The starting design was an antibody Fv set against a bacterial PemK/MazF family toxin from a type II toxin-antitoxin system.

Target sequence: MAFAGQIVLFRFPQTDLKRGKLRPALIIGKLPGSFDDWLICMITSQTHHHIAGFDNIITIDDADFPQSGLKNTSIIRIGRLAVVDASMLLGAIGEVNPNRLAKIKTNLAQWLSQ

Starting design: VH: QVQLQESGPGLVKPSETLSLTCTVSGFSLKYYQWHWVRQAPGKGLEWLGVILTNGFTEYNTPFTSRLTISVDTSKNQFSLKLSSVTAADTAVYYCARLADGTHFHWGQGTLVTVSS VL: EIVLTQSPDFQSVTPKEKVTITCRASQSLNKNLHWYQQKPDQSPKLLIKHASTLLSGIPSRFSGSGSGTDFTLTINSLEAEDAATYYCQQADEIDITFGQGTKLEIK

Structure prediction before any mutation:
């Protein structure tokens, strides 16, 4: 069952129409309404894309890194959002701790309310 | 500590289905990557496929038409079915858990011989 | 598919000598490359994870190095018990692959 804070493998569409590579994504939350739609954001190991004060870093040394299922230090790109149907949320590999999810949601909400 | 043990018939007739079960013992894992790997006598390791939490499967390309991996969480088991076997499918079959998205923790392995 | 190519396929070695085994990947793995030892009739045993991290209980004569596409397993001062087949393995993609193996025998 999908839930907020879970990390899944997701096949993002490629602009060149090639089959996308499976990449990790964080489930931020379920959208309101009767559809089973979920808001997710991209996770990348390319740490130079980090937007300080906005994006979230999860490092090998963080307490929730082992449960995250991530292979290496990663950036949770909270501005790289997508809405997907629950049927696309297969391949769960882990989760972040509740404090990290809360911080991500706060940063996103503050940005949107500007 | 998680332990893996393969079980199933050691002999399978050609054209039939090879069926193996891996029993997982120790504590329950919330997130898992359950793999099957095989090794023909005198040959190298060959990855067959994986099942992840929530049922995602990915199979090695030569096996996509013959291979099914499934999980029974109520029994802490995952299974392999390989249909239409030939002598080329004779191998030691390992179940394995991919730890931290990186390396395997292996079962003991079980030899399956495909022979009349 | 990520292809891993090991070299050599086979090596006959004298005890106390240094042995070097290489693994080349068809694309960058960063450090997501792992080394196993397998003795006859046994499951593979993890020696090195993340290219260079030696597992607890593995003799210090084993070491690993490399990043990206070129990786090396080194055995300093080979012991007779090190006669085995060695495999590299990647998990950078969900489609796991292994090198073809390197068999070491003692002269």
């Amino acid at each position: 069952m999908a839930f907020a804070g879970q990390i899944v493998l997701f096949r993002f569409p490629q602009t060149d129409l090639k089959r996308g590579k499976l990449r990790p994504a964080l489930i931020i939350g379920k959208l309101p309404g009767s559809f089973d739609d979920w808001l997710i954001c991209m996770i990348t190991s390319q740490t130079h894309h980090h937007i300080a004060g906005f994006d979230n870093i999860i490092t090998i040394d963080d307490a929730d890194f082992p449960q995250s299922g991530l292979k290496n230090t990663s950036i949770i790109r909270i501005g790289r959002l997508a809405v997907v149907d629950a049927s696309m949320l297969l391949g769960a590999i882990g989760e972040v701790n509740p404090n990290r999810l809360a911080k991500i949601k706060t940063n996103l909400a503050q940005w949107l309310s500007q | 500590q998680v332990q893996l043990q393969e079980s199933g018939p050691g002999l399978v007739k050609p054209s039939e289905t090879l069926s193996l079960t891996c029993t997982v013992s120790g504590f329950s894992l919330k997130y898992y990557q359950w793999h099957w790997v095989r090794q023909a006598p005198g040959k190298g390791l060959e990855w067959l496929g994986v099942i992840l939490t929530n049922g995602f499967t990915e199979y090695n390309t030569p096996f996509t038409s013959r291979l099914t991996i499934s999980v029974d969480t109520s029994k802490n088991q995952f299974s392999l079915k390989l249909s239409s076997v030939t002598a080329a499918d004779t191998a030691v079959y390992y179940c394995a858990r991919l730890a931290d998205g990186t390396h395997f923790h292996w079962g003991q392995g079980t030899l399956v011989t495909v022979s009349s | 598919e990520i292809v891993l190519t090991q070299s050599p396929d086979f090596q006959s070695v004298t005890p106390k000598e240094k042995v070097t085994i290489t693994c080349r990947a068809s694309q960058s793995l960063n450090k997501n490359l792992h080394w196993y030892q397998q003795k006859p009739d046994q499951s593979p045993k993890l020696l090195i994870k993340h290219a260079s991290t030696l597992l607890s209980g593995i003799p210090s004569r084993f070491s690993g190095s490399g990043s990206g596409t070129d990786f090396t397993l080194t055995i300093n001062s080979l012991e007779a018990e090190d006669a085995a087949t060695y495999y590299c393995q990647q998990a950078d993609e969900i489609d796991i692959t292994f090198g073809q193996g390197t068999k070491l025998e003692i002269k």

Every structure and binding outcome here was predicted by computation, not measured. Binder residues carry H: or L: for the heavy or light chain and are numbered sequentially along each; residues without a prefix are the target's.

H:Y31 lay along the target from A92 to E95, hydrogen bonding to Q6 and E95, while H:K30 formed a salt bridge with E95. H:L52 rested on G91, H:T53 paired backbones with A92, and H:F56 covered L22, L90 and G91. From the light chain, L:D92 made a backbone hydrogen bond with K71, L:E93 paired charges with K21, and L:I94 met L22. Each trial was built on the best design so far, called the reference, and compared with it.

The first trial, H:Q33K + L:N30H, was predicted to bind much worse. The original residues had only grazed I93 and N72, respectively, and the variant had no reliable placement, so the contacts did not explain the loss.

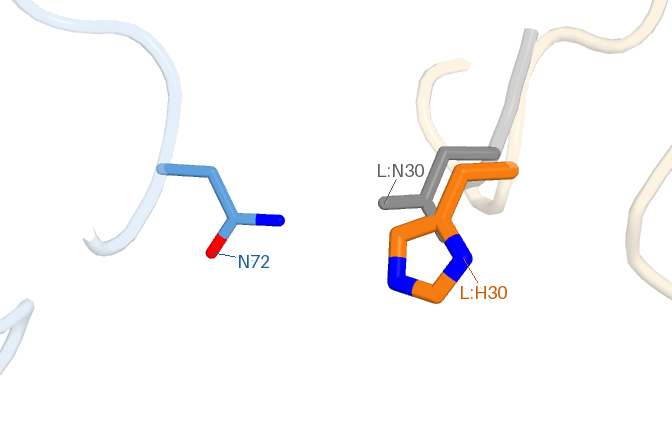
L:N30H near target N72, with the variant overlaid on the earlier pose (old side chain gray, new one orange, target residues blue). Only one of the repeated predictions is pictured each time, with dashes for its possible hydrogen bonds; the description keeps to bonds found in a majority of the models.

In trial 2, H:L52F + L:I94F was expected to enhance affinity. H:F52 reached beyond G91 to L9 and I93, while L:F94 kept L22 and added L9 and K71. Nearby, H:N54 settled against G91 and gained hydrogen bonds to the backbone of L90 and A92. The larger rings probably covered the hydrophobic surface around L9 more fully. This design became the reference.

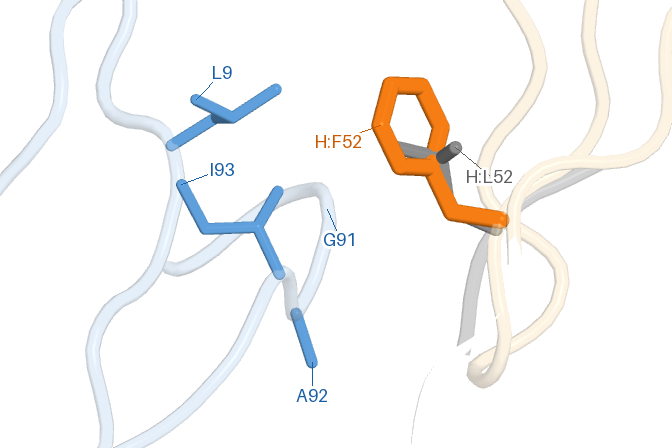
H:L52F beside target L9, G91, A92 and I93.

Trial 3 combined H:F56V + L:F94I + L:I96W and was predicted to bind far worse. No dependable pose emerged. Shrinking both rings that touched L22 may have uncovered hydrophobic surface, and tryptophan added bulk where L:I96 had made no consistent contact.

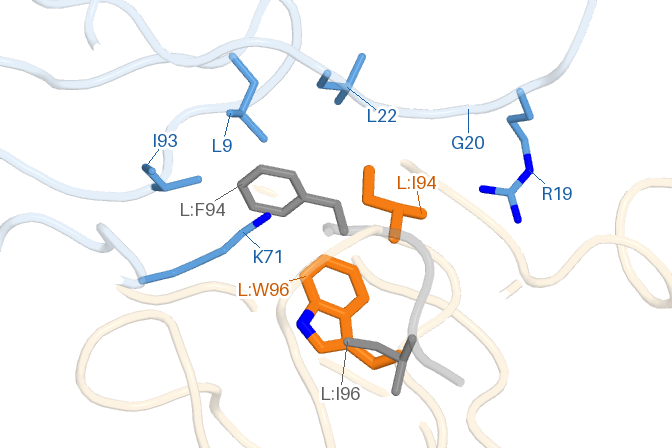
L:F94I + L:I96W with target L9, R19, G20, L22, K71 and I93.

With H:N54S + H:F56Y, trial 4 was expected to reduce affinity sharply. The shorter serine lost asparagine's hydrogen bonds to the L90 and A92 backbone. Tyrosine gained a hydrogen bond to R11 but gave up L22. Either loss could have been responsible.

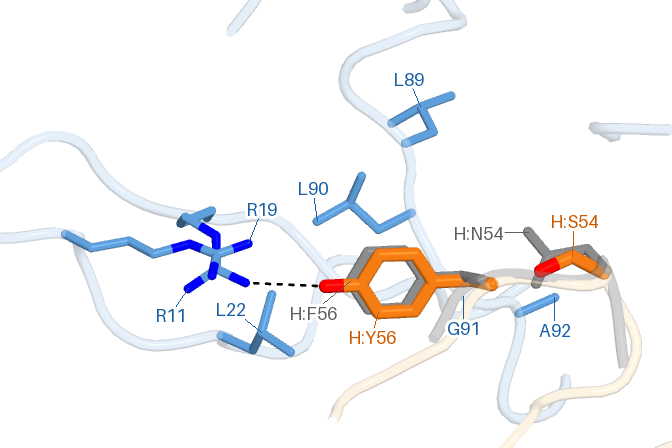
H:N54S + H:F56Y among target R11, L22, L90, G91 and A92.

Trial 5 introduced H:G101N + H:T102V + L:D92E and was predicted to bind better. All three old residues had merely brushed K71. Now H:N101 lay against G69 and L70 and hydrogen bonded to the L70 backbone, while H:V102 leaned on K71. L:E92 stayed peripheral, near S45 and K71. A closer fit to this target loop was the likely gain, though no substitution was tested alone. All three were carried into the new reference.

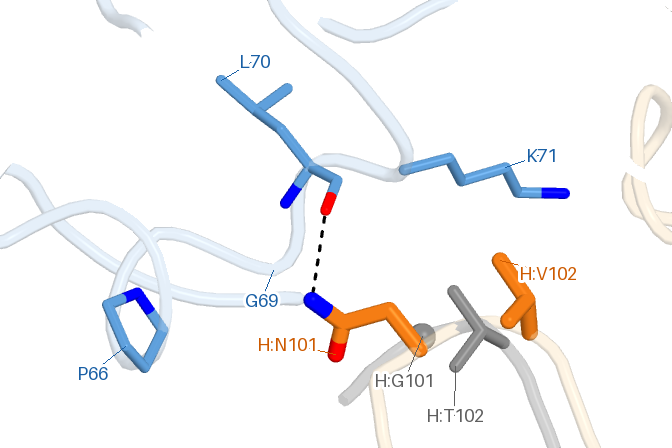
H:G101N + H:T102V with target P66, G69, L70 and K71.

Next came H:T53K + L:N30H, expected to reduce affinity in trial 6. Lysine lost threonine's faint touch on A92, and histidine skimmed S45 instead of N72. The neighboring H:N54 also lost its G91 contact and its bond to A92, suggesting an indirect cost.

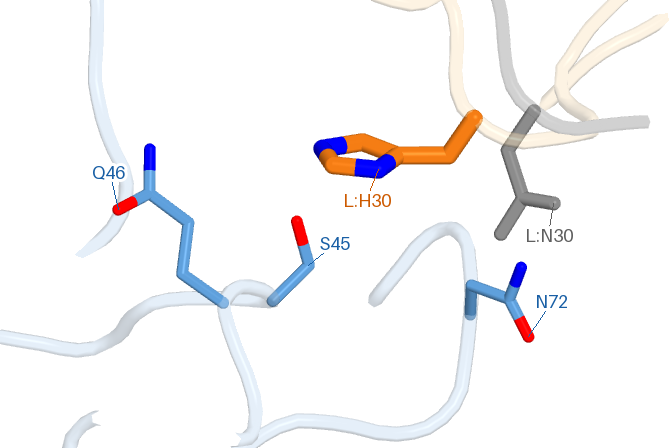
L:N30H near target S45, Q46 and N72.

Trial 7, H:F52L + H:D100Q, was predicted to bind worse. Leucine retained L9 but not G91 or I93, and H:N54 lost its bonds to the target backbone. Neither residue at H:100 held a steady contact, so the missing ring was the likelier cause; it may have helped position H:N54.

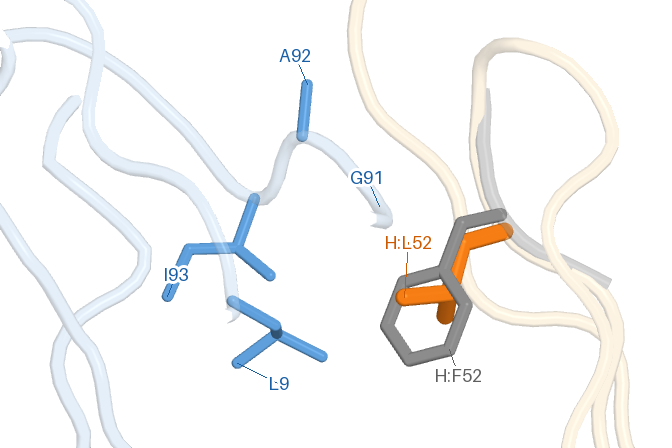
H:F52L beside target L9, G91, A92 and I93.

For H:Q33K + H:N54S + L:A91S in trial 8, the prediction was much worse binding. In the reference, these positions had grazed I93, hydrogen bonded to L90 and A92, and made a backbone bond with K71, respectively. The variant could not be placed confidently, but both heavy-chain substitutions had appeared in earlier large losses.

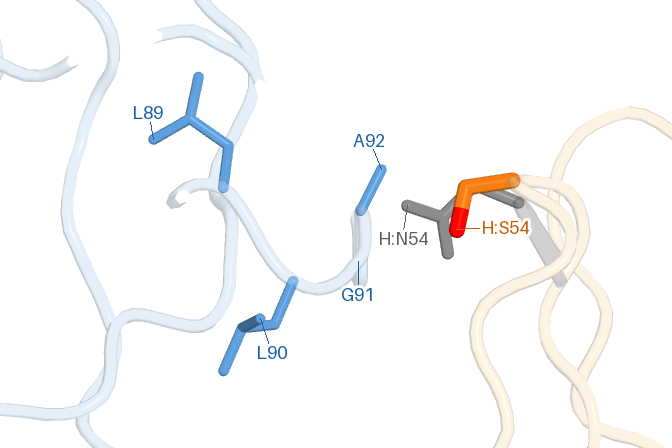
H:N54S alongside target L89, L90, G91 and A92.

Trial 9 paired L:A91S + L:F94L and was expected to reduce affinity. Serine preserved the backbone bond with K71, whereas leucine held L22 but let go of L9 and K71. H:N101 also traded its packing against L70 for a bond to the G69 backbone. Being hydrophobic was apparently not enough at L:94 without the ring's reach.

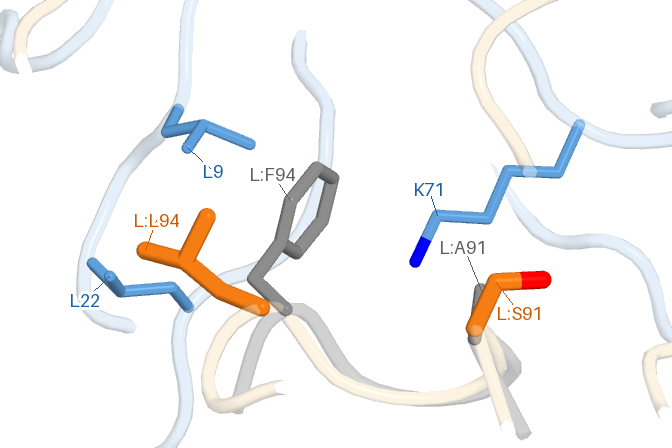
L:A91S + L:F94L with target L9, L22 and K71.

The substitutions in trial 10, H:Q33W + H:N101M + L:E92W, were predicted to weaken binding greatly. Methionine lacked the amide that had sat against G69 and L70, and tryptophans replaced residues with only glancing contacts. Crowding was plausible, but there was no trustworthy pose to confirm it.

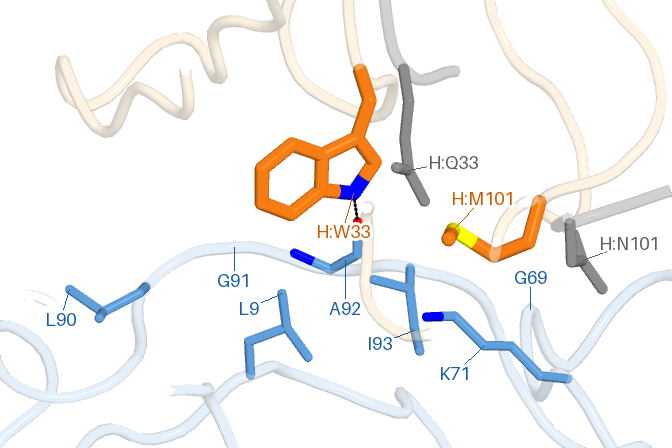
H:Q33W + H:N101M amid target L9, G69, K71 and L90 through I93.

In trial 11, L:N32E + L:H50Y + L:E93G was predicted to bind far worse. Glycine gave up the K21 salt bridge and a backbone bond with K71, and L:E32 lost a light touch on K71. L:Y50 turned a similar touch into a hydrogen bond to the K71 backbone, while H:N101 replaced H:V102 against that lysine. These gains seemingly could not offset the losses.

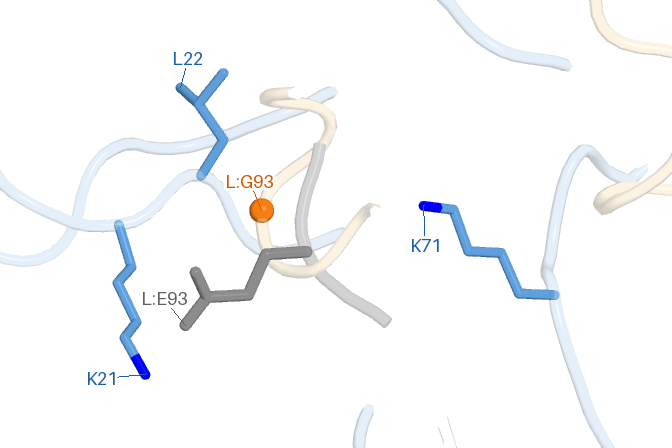
L:E93G near target K21, L22 and K71.

H:N101D + L:F94E, trial 12, was expected to reduce affinity substantially. Aspartate kept G69 but lost L70, perhaps because a carboxylate cannot donate a hydrogen bond as an amide can. Glutamate formed a salt bridge with K71 yet still lay against L9 and L22, where burying a charge was probably costly.

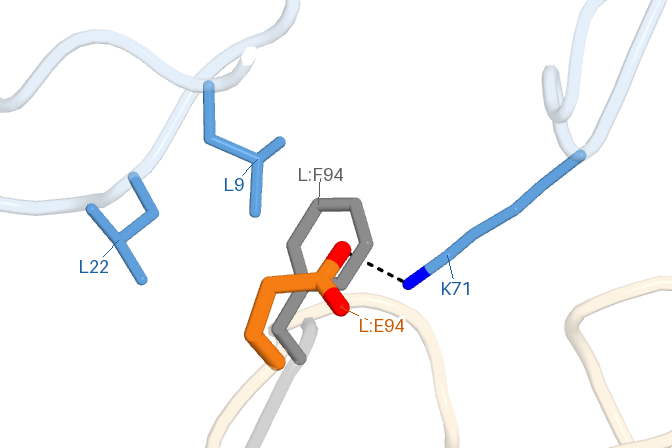
L:F94E with target L9, L22 and K71.

Trial 13 brought H:Y31D + H:N54F + H:F56Q and was predicted to bind worse. Aspartate abandoned tyrosine's contacts from A92 to E95. H:F54 spread over M1, A2, V8 and L89 through A92, pairing backbones with L90, while H:Q56 kept L90, left L22 and G91, and bonded to the S87 backbone. The pose shifted, with H:T53 and H:N101 finding new hydrogen bonds, H:F52 moving from G91 and I93 to L90, and H:K30 losing E95. The new contacts may have partly repaid those lost.

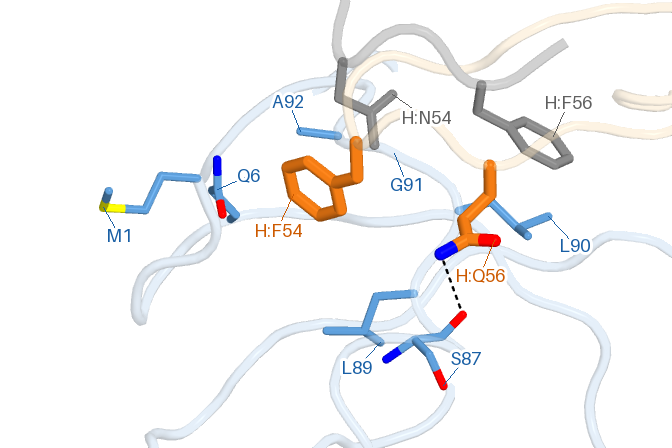
H:N54F + H:F56Q among target M1, Q6, S87 and L89 through A92.

With H:E58Y + H:N101L + L:D95Q in trial 14, expected affinity fell steeply. H:E58 had formed salt bridges with R11 and R19, and L:D95 with R19. The variant found no convincing pose, but removing both acids and the amide beside L70 plausibly left those polar groups without partners.

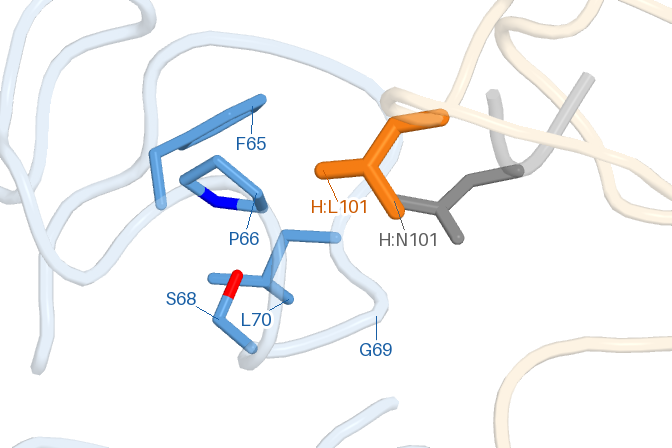
H:N101L near target F65, P66, S68, G69 and L70.

Trial 15, H:F56V + H:N101G, was predicted to bind much worse. Its placement was uncertain. Both substitutions cut back side chains, presumably sacrificing the ring's coverage of L22, L90 and G91 and asparagine's hold on G69 and L70.

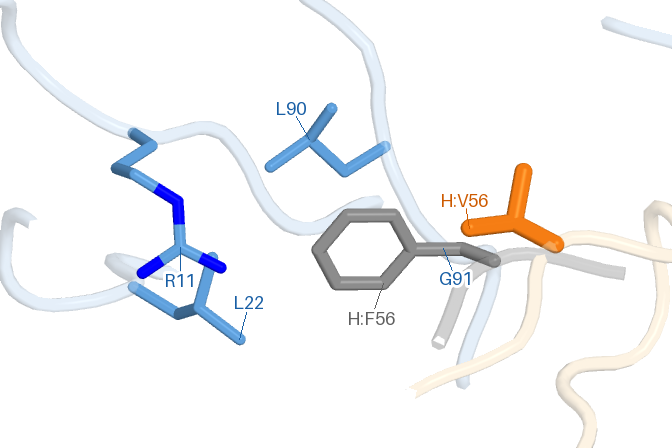
H:F56V with target R11, L22, L90 and G91.

In trial 16, H:T53K + H:F56Y + L:F94L was expected to reduce affinity greatly. Lysine lost touch with A92, and tyrosine again exchanged L22 for a bond to R11. L:L94 only skimmed L9, L22 and K71, and L:E93 lost its K21 salt bridge. Loosening the grip on L22 from both chains probably contributed.

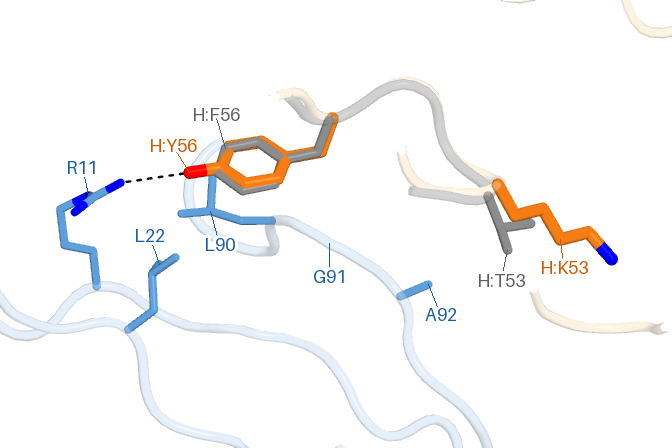
H:T53K + H:F56Y beside target R11, L22, L90, G91 and A92.

For trial 17, H:N54L + H:Y59N, far worse binding was predicted. Leucine's side chain could not supply asparagine's hydrogen bonds to L90 and A92. H:Y59 had bonded to R19 through its backbone, so without a credible new pose its share of the loss remained unclear.

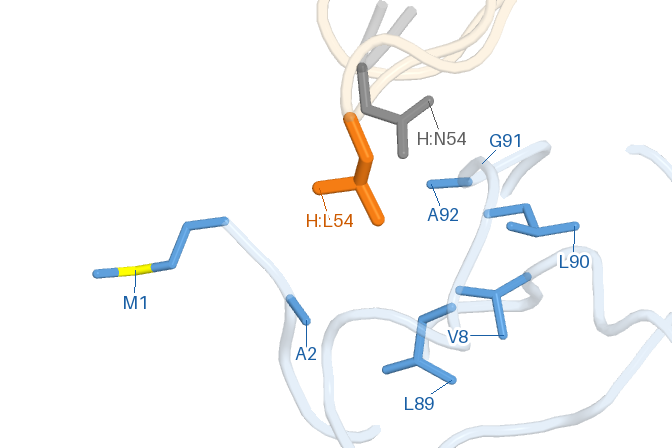
H:N54L amid target M1, A2, V8 and L89 through A92.

The best design overall came from trial 5 and carried H:L52F + H:G101N + H:T102V + L:D92E + L:I94F. It was predicted to bind far better than the start, with moderate confidence in the modelled interface.

Final design: VH: QVQLQESGPGLVKPSETLSLTCTVSGFSLKYYQWHWVRQAPGKGLEWLGVIFTNGFTEYNTPFTSRLTISVDTSKNQFSLKLSSVTAADTAVYYCARLADNVHFHWGQGTLVTVSS VL: EIVLTQSPDFQSVTPKEKVTITCRASQSLNKNLHWYQQKPDQSPKLLIKHASTLLSGIPSRFSGSGSGTDFTLTINSLEAEDAATYYCQQAEEFDITFGQGTKLEIK

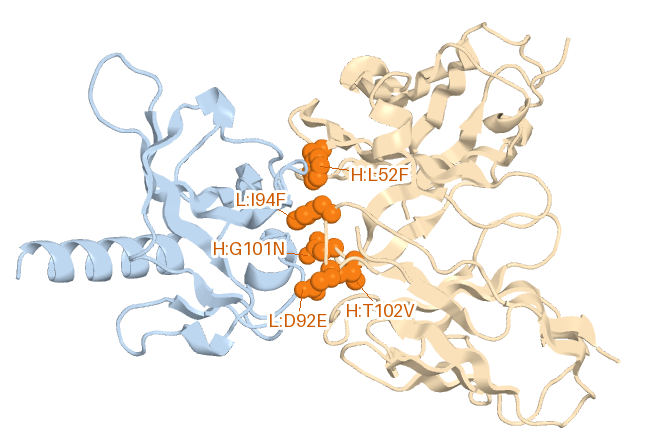
The whole final complex, with the target pale blue, the binder pale orange and side chains that differ from the start as orange spheres.

Against this target, the predictions favored phenylalanines at H:52, H:56 and L:94, covering L9, L22 and the L90 to I93 surface. Around that core, they favored asparagines at H:54 and H:101 to hydrogen bond with the target's backbone, with H:V102 against K71 and H:Y31 along A92 to E95. The preferred design also kept complementary charges: H:K30 for E95, H:E58 for R11 and R19, L:D95 for R19, and L:E93 for K21.

Because substitutions came in groups, the individual lessons remained inferences. Still, the predictions argued against shrinking the core rings or making them polar, even for a new hydrogen bond or salt bridge. They also disfavored designs that replaced either asparagine, removed the paired acids, or put lysine at H:33 or H:53.